# Minibinder interface with a type I restriction subunit

The target is restriction subunit R of a bacterial type I restriction-modification system.

Target sequence: MNEAETRAELIDPKLKACGWGVVEGSKVLREYNITAGKIQTGGGRGKREIADYMLVYKGIKLAVVEAKSAALEVGEGVMQAKKYAEKLKLQTTYSSNGEAIYQICMKTGEEGLVTDFFKP

Starting binder sequence: MSLREQLRRVRRELERRFSSRVADLIIQALRLLGSVNIAAYFERLVRKGVSPRRLFRQAYIFFEPYGEKNKKEFKKIFKAAKKL

Predicted structure:
């Protein structure tokens, strides 16, 4: 199962089951552009950085979800999930391969497997 | 559960499946990382049948942000792992 199939068949349903995109005030933004291609000081144009998912509640950006193919371990997405959360100043970020969900608290540094995404 | 208890669980699963050398190197890496939750994640990987090569890759991914602290010890672990 590739990443796109993992997102459509495993991650999207889990987010919906938690209430994301269903509960009033909650939204799931997909392909969220973090940098918008800004020109960077000291060396040319910035690279596009795109978060697979952004969880928003009542207009507040709460968490990124970095998706990986179900064939990979969730650890593969951890560094990118942390990078995006740092740039967006988010307190929570995730890596998921559809089978497992790895949660990182940016404030405390606590991280580990969780059963579900947090609910709106 | 304490880190020490979690590392005992991981070592038990590693030794059931792999050489004592693999187990020693993974446990050394997990001890340096110092997180009970990362160690619990590794127990799940071992129980799923993740290969030693993939386990060392996962350890490296978690190590990389720690930077210069413990770098010498991690370097020794990963150098030894390449010879497996």
């Amino acid at each position: 199962m590739n990443e796109a199939e993992t997102r459509a068949e495993l991650i999207d349903p889990k987010l919906k089951a938690c209430g994301w995109g269903v509960v009033e005030g909650s939204k799931v933004l997909r392909e969220y552009n973090i940098t918008a291609g800004k020109i960077q000081t000291g060396g040319g144009r910035g690279k596009r950085e795109i978060a697979d998912y952004m969880l928003v509640y009542k207009g507040i950006k709460l968490a990124v979800v970095e998706a990986k193919s179900a064939a990979l371990e969730v650890g593969e997405g951890v560094m990118q999930a942390k990078k995006y959360a740092e740039k967006l100043k988010l307190q929570t970020t995730y890596s998921s391969n559809g089978e497992a969900i790895y949660q990182i608290c940016m404030k405390t540094g606590e991280e580990g497997l969780v059963t579900d995404f947090f609910k709106p | 559960m304490s880190l020490r208890e979690q590392l005992r669980r991981v070592r038990r699963e590693l030794e059931r499946r792999f050489s004592s050398r693999v187990a020693d190197l993974i446990i050394q890496a997990l001890r340096l990382l110092g997180s009970v939750n990362i160690a619990a994640y590794f127990e799940r990987l071992v129980r799923k049948g993740v290969s030693p090569r993939r386990l060392f890759r996962q350890a490296y991914i978690f190590f990389e942000p720690y930077g210069e602290k413990n770098k010498k010890e991690f370097k020794k672990i990963f150098k030894a792992a390449k010879k497996l």

All structures and effects on binding described here come from computational prediction, not from measurement.

## Binder helices 3 and 4 against the target's glutamates

R54V is predicted to render the binder far less potent at binding the target. In the starting design, Arg54 on binder helix 4 forms a salt bridge with target Glu73 and a hydrogen bond to the backbone of target Ala71. Valine is short and uncharged and can do neither, which may be why this variant cannot be placed reliably on the target.

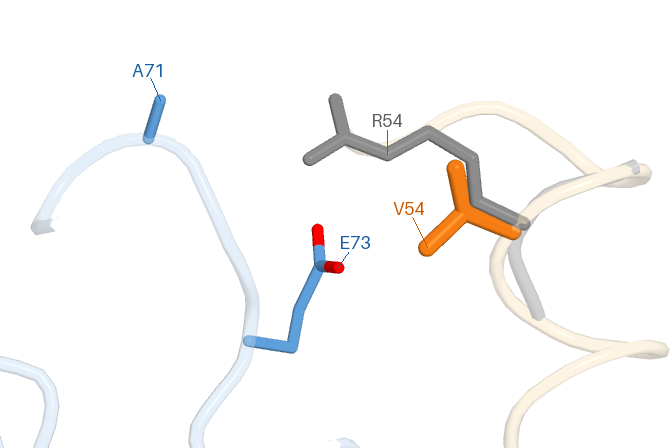
R54V laid onto the earlier design's pose near target Ala71 and Glu73, with the old side chain gray, the new one orange and target residues blue. These views use one predicted model apiece and draw its polar contacts as dashes; the text counts only contacts that most of the models share.

For R57H, predicted affinity is sharply down. Arg57, about a turn along the same binder helix, lies against target Glu76 and pairs with its charge. Histidine is shorter and mostly neutral, so it probably cannot keep the salt bridge, and the modelled complex is uncertain.

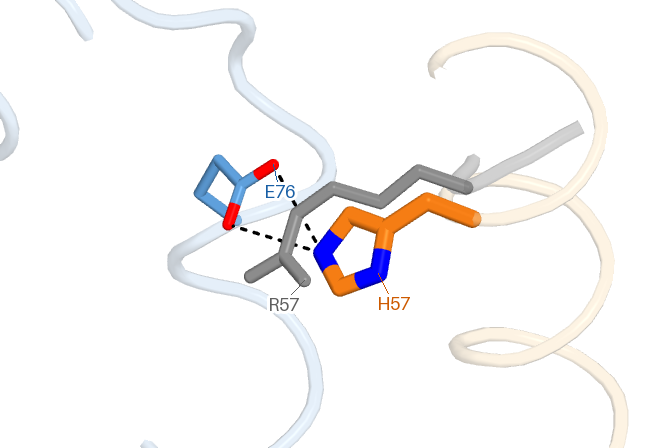
R57H beside target Glu76.

Should the binder carry I38L, its affinity is expected to hold about steady. Ile38 on binder helix 3 rests against target Glu111, whereas leucine only grazes that residue and target Tyr102. Elsewhere, binder Gln58 gains a hydrogen bond to the backbone of target Gly75, perhaps offsetting the looser fit. The starting design remains the running best.

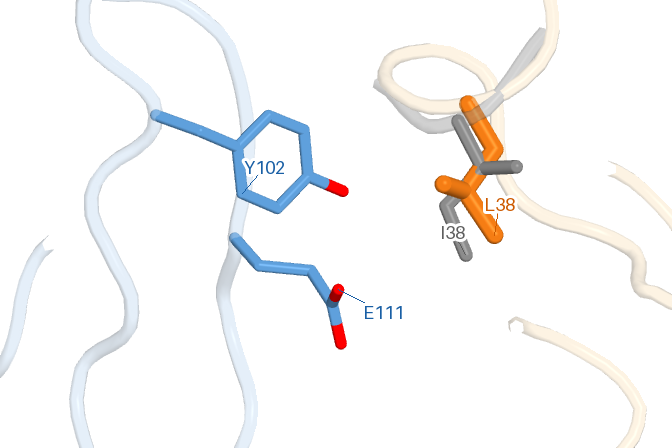
I38L with target Tyr102 and Glu111.

Applied to this binder, I61W is predicted to be highly detrimental to binding. Ile61 on binder helix 4 fits against Gly75 and Glu76 in a target helix. Glycine lets a partner come very close to the backbone, so there may be too little room for a bulky indole ring. No dependable binding arrangement emerges.

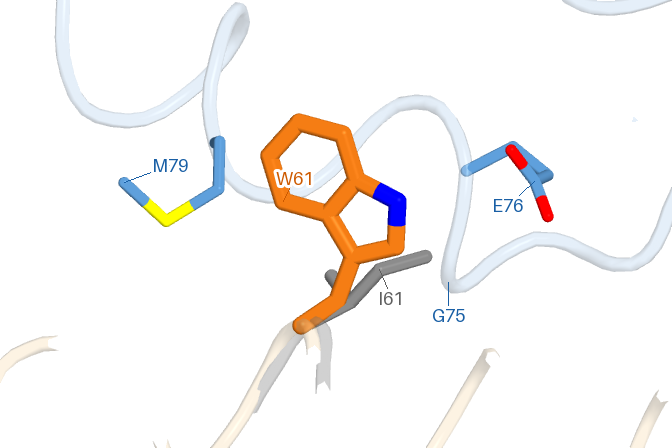
I61W overlaid on the earlier pose, with target Gly75, Glu76 and Met79.

With N37S in the binder, the modelled complex appears far less stable than the running best. Asn37 on binder helix 3 hydrogen-bonds to the backbone of Glu111, in a target strand. Serine is also polar but may be too short to reach, although the variant's placement is too doubtful to confirm this.

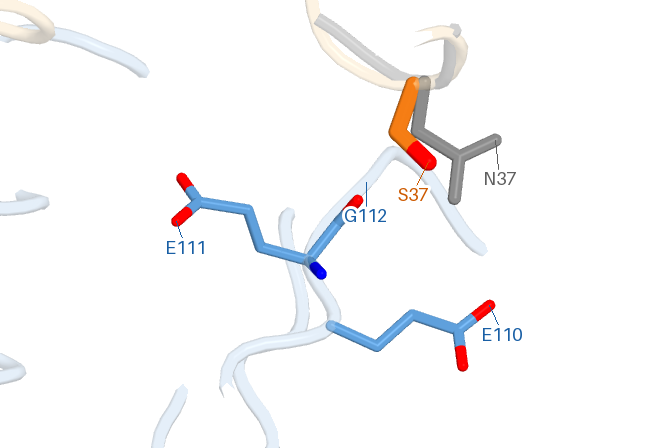
N37S overlaid on the earlier pose, with target Glu110, Glu111 and Gly112.

I38N leaves the binder much less potent in the prediction, with no settled position on the target. Asparagine puts a polar amide where binder Ile38 lies against target Glu111. Since leucine is tolerated here, nonpolar character seems to matter more than exact shape.

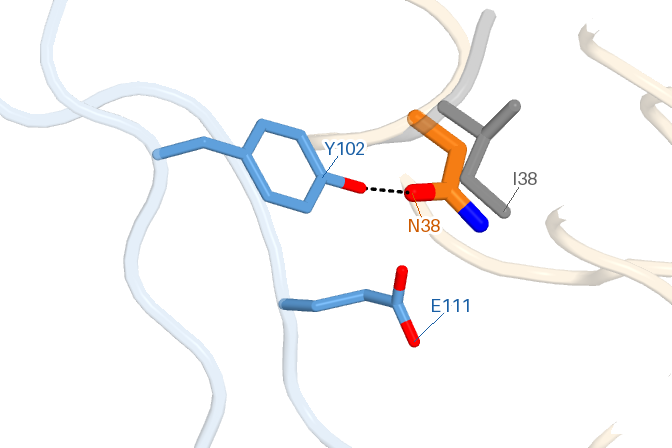
I38N with target Tyr102 and Glu111.

## Binder helix 2 and the adjoining loop

With S35R, computed affinity is strongly up. Ser35, in the binder loop before helix 3, has no consistent contact with the target, while arginine reaches the backbone of target Gly109 and forms a hydrogen bond. Its length probably makes this possible, and its positive charge may suit the neighbouring target Glu110 and Glu111. This variant becomes the running best.

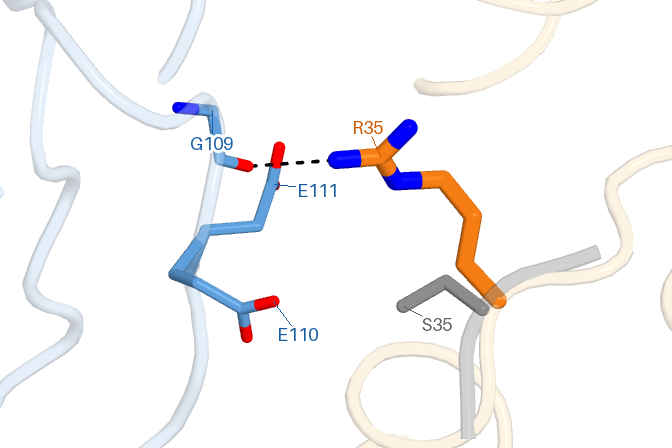
S35R with target Gly109, Glu110 and Glu111.

Should the binder also carry R31Y, its affinity is predicted to fall. Position 31 is on binder helix 2, and neither arginine nor tyrosine makes lasting contact with the target from there. The contacts do not explain the loss, and Arg31 stays.

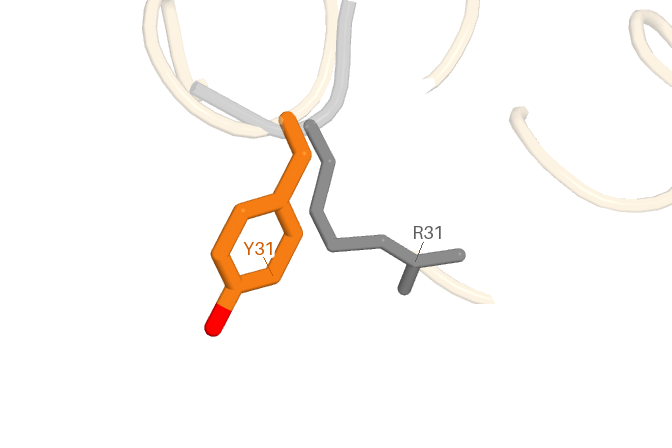
R31Y, with no target residue near enough to be drawn.

## The central patch and its flanking loop

In this binder, Y41F is predicted to be very damaging to binding. Tyr41 on binder helix 3 nestles among target Val74, Tyr102 and Leu113 and hydrogen-bonds to the backbone of target Gly75. Phenylalanine keeps the ring and lacks only the hydroxyl, yet gives no convincing complex. This suggests that the hydroxyl anchors the ring within an otherwise largely nonpolar patch.

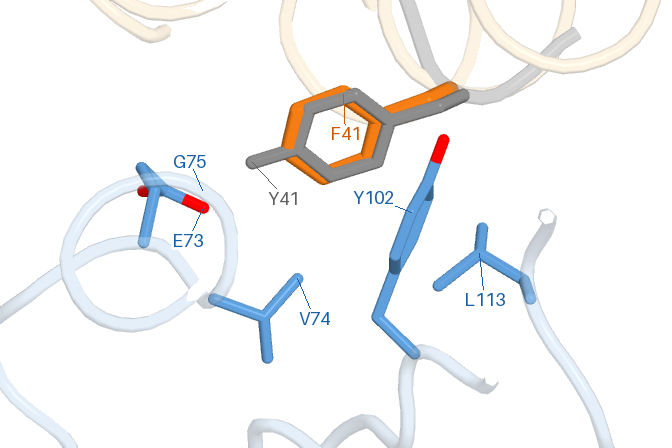
Y41F among target Glu73, Val74, Gly75, Tyr102 and Leu113.

When the binder carries R54L, the computed complex looks much less stable than the running best, and its geometry is unresolved. Leucine is longer than valine but no better able to replace the bonds from binder Arg54 to target Ala71 and Glu73. Together, the two replacements suggest that this position needs arginine's charged, hydrogen-bonding tip.

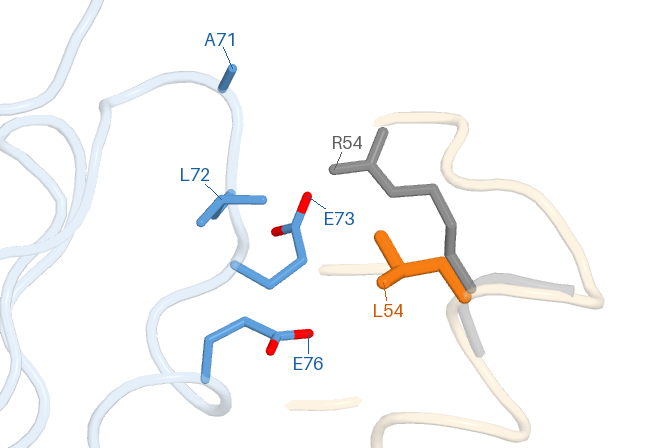
R54L overlaid on the earlier pose, with target Ala71, Leu72, Glu73 and Glu76.

R35H is expected to render the binder far less potent. Arg35 in the binder loop reaches the backbone of target Gly109, and histidine, like the original serine, may be unable to span that gap. The variant does not dock reliably, so its own contacts are unknown.

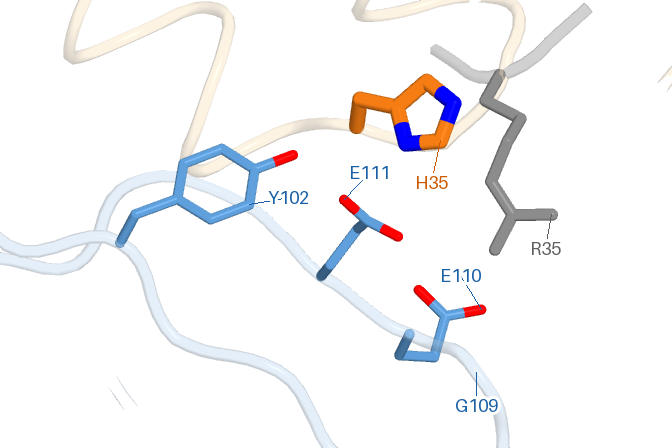
R35H overlaid on the earlier pose, with target Tyr102, Gly109, Glu110 and Glu111.

For L45H, modelled affinity is steeply down. Leu45 on binder helix 3 leans on target Glu73, which binder Val50, Arg54 and Gln58 also contact. A flat, polar imidazole may fit this crowded spot poorly, and the prediction offers no trustworthy arrangement for it.

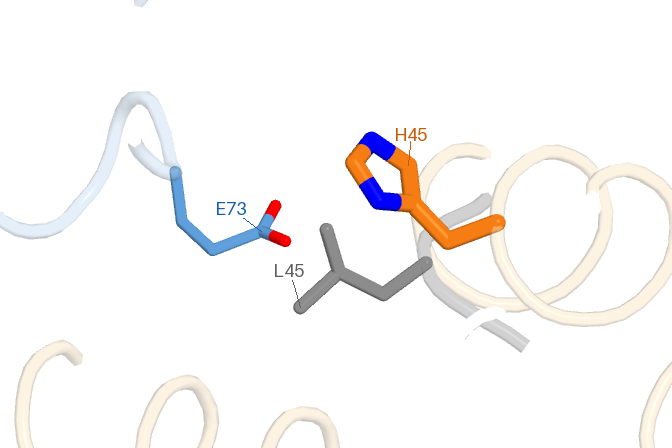
L45H beside target Glu73.

If the binder takes on Q58K, its predicted affinity drops a long way. Gln58 on binder helix 4 lies against target Glu73 and hydrogen-bonds to target Glu76. Lysine might seem a natural partner for these acidic residues, but it leaves the binding mode undefined. The site probably depends on the shape of the amide, which can both donate and accept hydrogen bonds. The running best still carries only S35R.

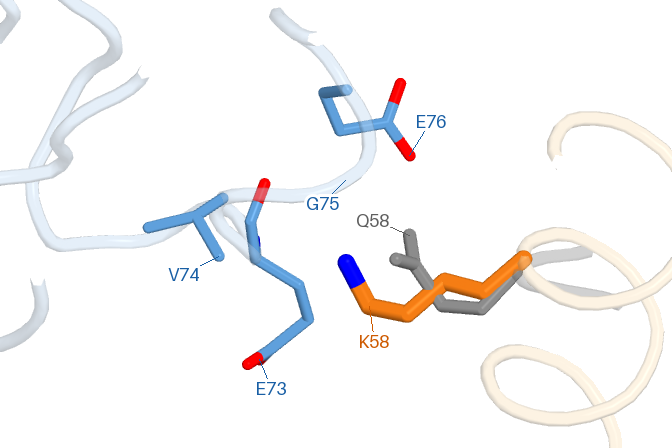
Q58K overlaid on the earlier pose, with target Glu73, Val74, Gly75 and Glu76.

## Binder helix 3 along the target's strands

Applied to the running best, R44Y is predicted to be highly beneficial for binding. Arg44 on binder helix 3 forms a salt bridge with target Glu99 in the starting design, but in the running best it only rests on target Leu113. Tyrosine covers both Leu113 and target Ala100, and its ring plausibly suits this nonpolar surface better. Binder Arg57 loses its packing against target Glu76. The replacement is carried forward.

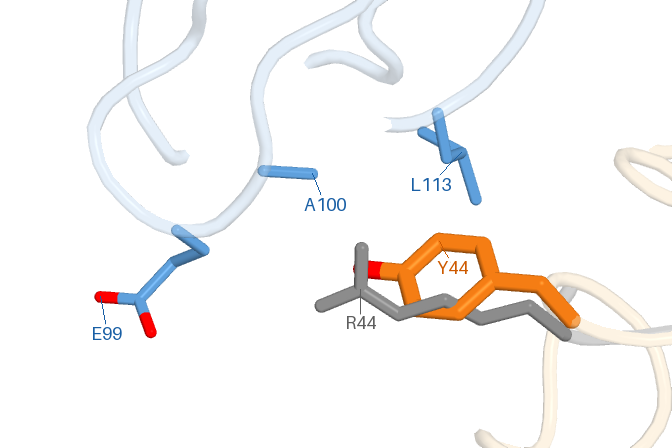
R44Y with target Glu99, Ala100 and Leu113.

With N37H added, the predicted complex appears about as stable as the running best. Binder Asn37 hydrogen-bonds to the backbone of target Glu111, and histidine lies against that residue instead. Packing can apparently stand in for the bond, whereas the smaller serine may offer neither. Asn37 is retained.

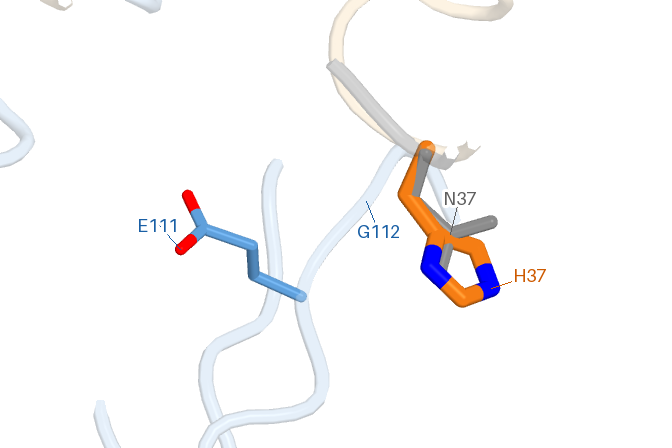
N37H with target Glu111 and Gly112.

## The edge around target Lys82 and Glu111

P65I is predicted to make the binder more potent. Pro65 on binder helix 4 touches only target Met79, while isoleucine spreads across Val78, Met79 and Lys82 of the target helix. The broader nonpolar contact probably helps, as may removing a proline from a helix. Elsewhere, binder Ile38 and Tyr66 gain packing against target Glu111, binder Arg35 loses its bond to target Gly109, and binder Phe62 loses contact with target Gly75. The running best is now S35R+R44Y+P65I.

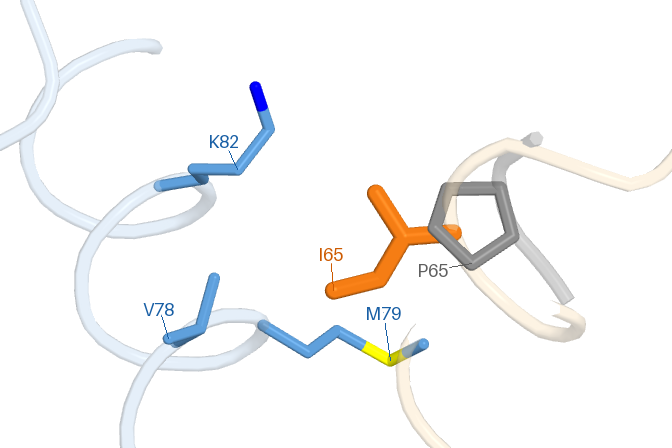
P65I with target Val78, Met79 and Lys82.

For R35N, computed affinity is essentially flat. Binder Arg35 now forms a salt bridge with target Glu111, which asparagine merely brushes. The contrast with R35H may mean that the loop matters less once binder Tyr44 and Ile65 are present, or simply that asparagine fits where histidine does not. Arg35 is kept.

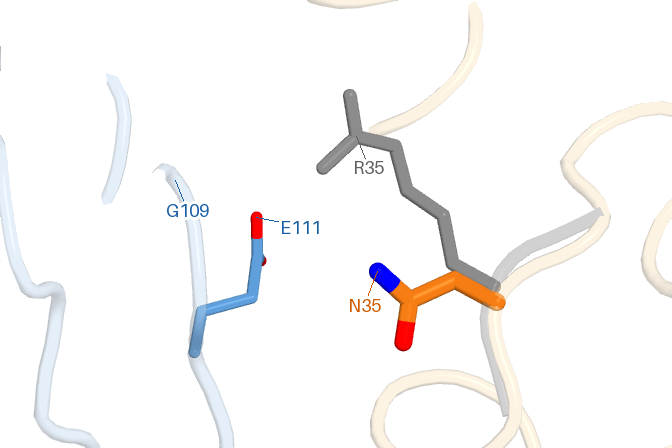
R35N with target Gly109 and Glu111.

Should the binder carry Y66T, its affinity is expected to stay much the same. Tyr66 on binder helix 4 hydrogen-bonds to target Lys82 and Glu111 and lies against the latter, while threonine has no persistent contact. Binder Arg35 regains its hydrogen bond to the backbone of target Gly109, which may compensate. The replacement is not carried forward.

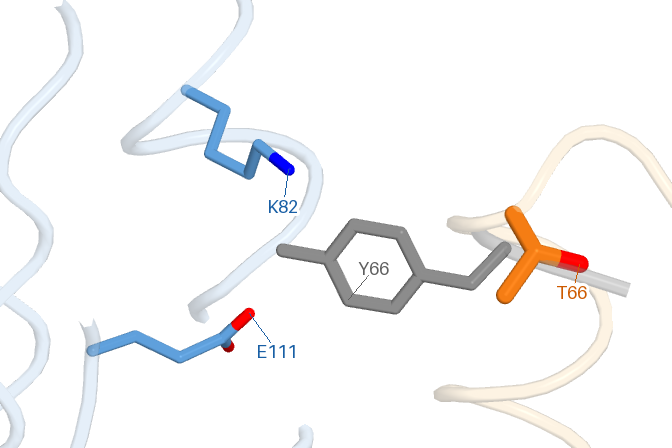
Y66T with target Lys82 and Glu111.

## The interface as a whole

The best design overall is S35R+R44Y+P65I. It ranks far above the starting design in predicted binding, and its interface is modelled with confidence.

Final binder sequence: MSLREQLRRVRRELERRFSSRVADLIIQALRLLGRVNIAAYFEYLVRKGVSPRRLFRQAYIFFEIYGEKNKKEFKKIFKAAKKL

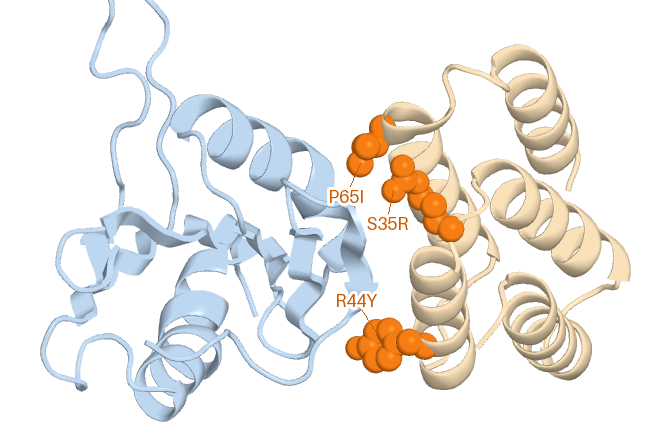
The whole final complex, with the target pale blue, the binder pale orange and the side chains changed by S35R+R44Y+P65I as orange spheres.

The predictions favor a binder that meets target Glu73 and Glu76 with arginines at positions 54 and 57 and a glutamine at 58, flanked by aliphatic Leu45 and Ile61. At the centre they favor binder Tyr41, with its ring in the nonpolar patch and its hydroxyl available to the backbone of target Gly75.

Around that core, they reward tyrosine at binder position 44, over target Ala100 and Leu113, and isoleucine at binder position 65, against the target helix. Near target Glu111 there is more latitude: the binder can have asparagine or histidine at 37, isoleucine or leucine at 38, and tyrosine or threonine at 66. Arginine is strongly preferred to serine or histidine at 35, although asparagine does about as well with Tyr44 and Ile65 in place.

The binder changes to avoid, by these predictions, are giving up the charge at 54 or 57, removing the hydroxyl at 41, shortening 37 to serine, putting a polar side chain at 38 or 45, and crowding 61 with tryptophan. Positive charge alone does not appear to be enough on this acidic surface, since lysine at 58 is strongly disfavored.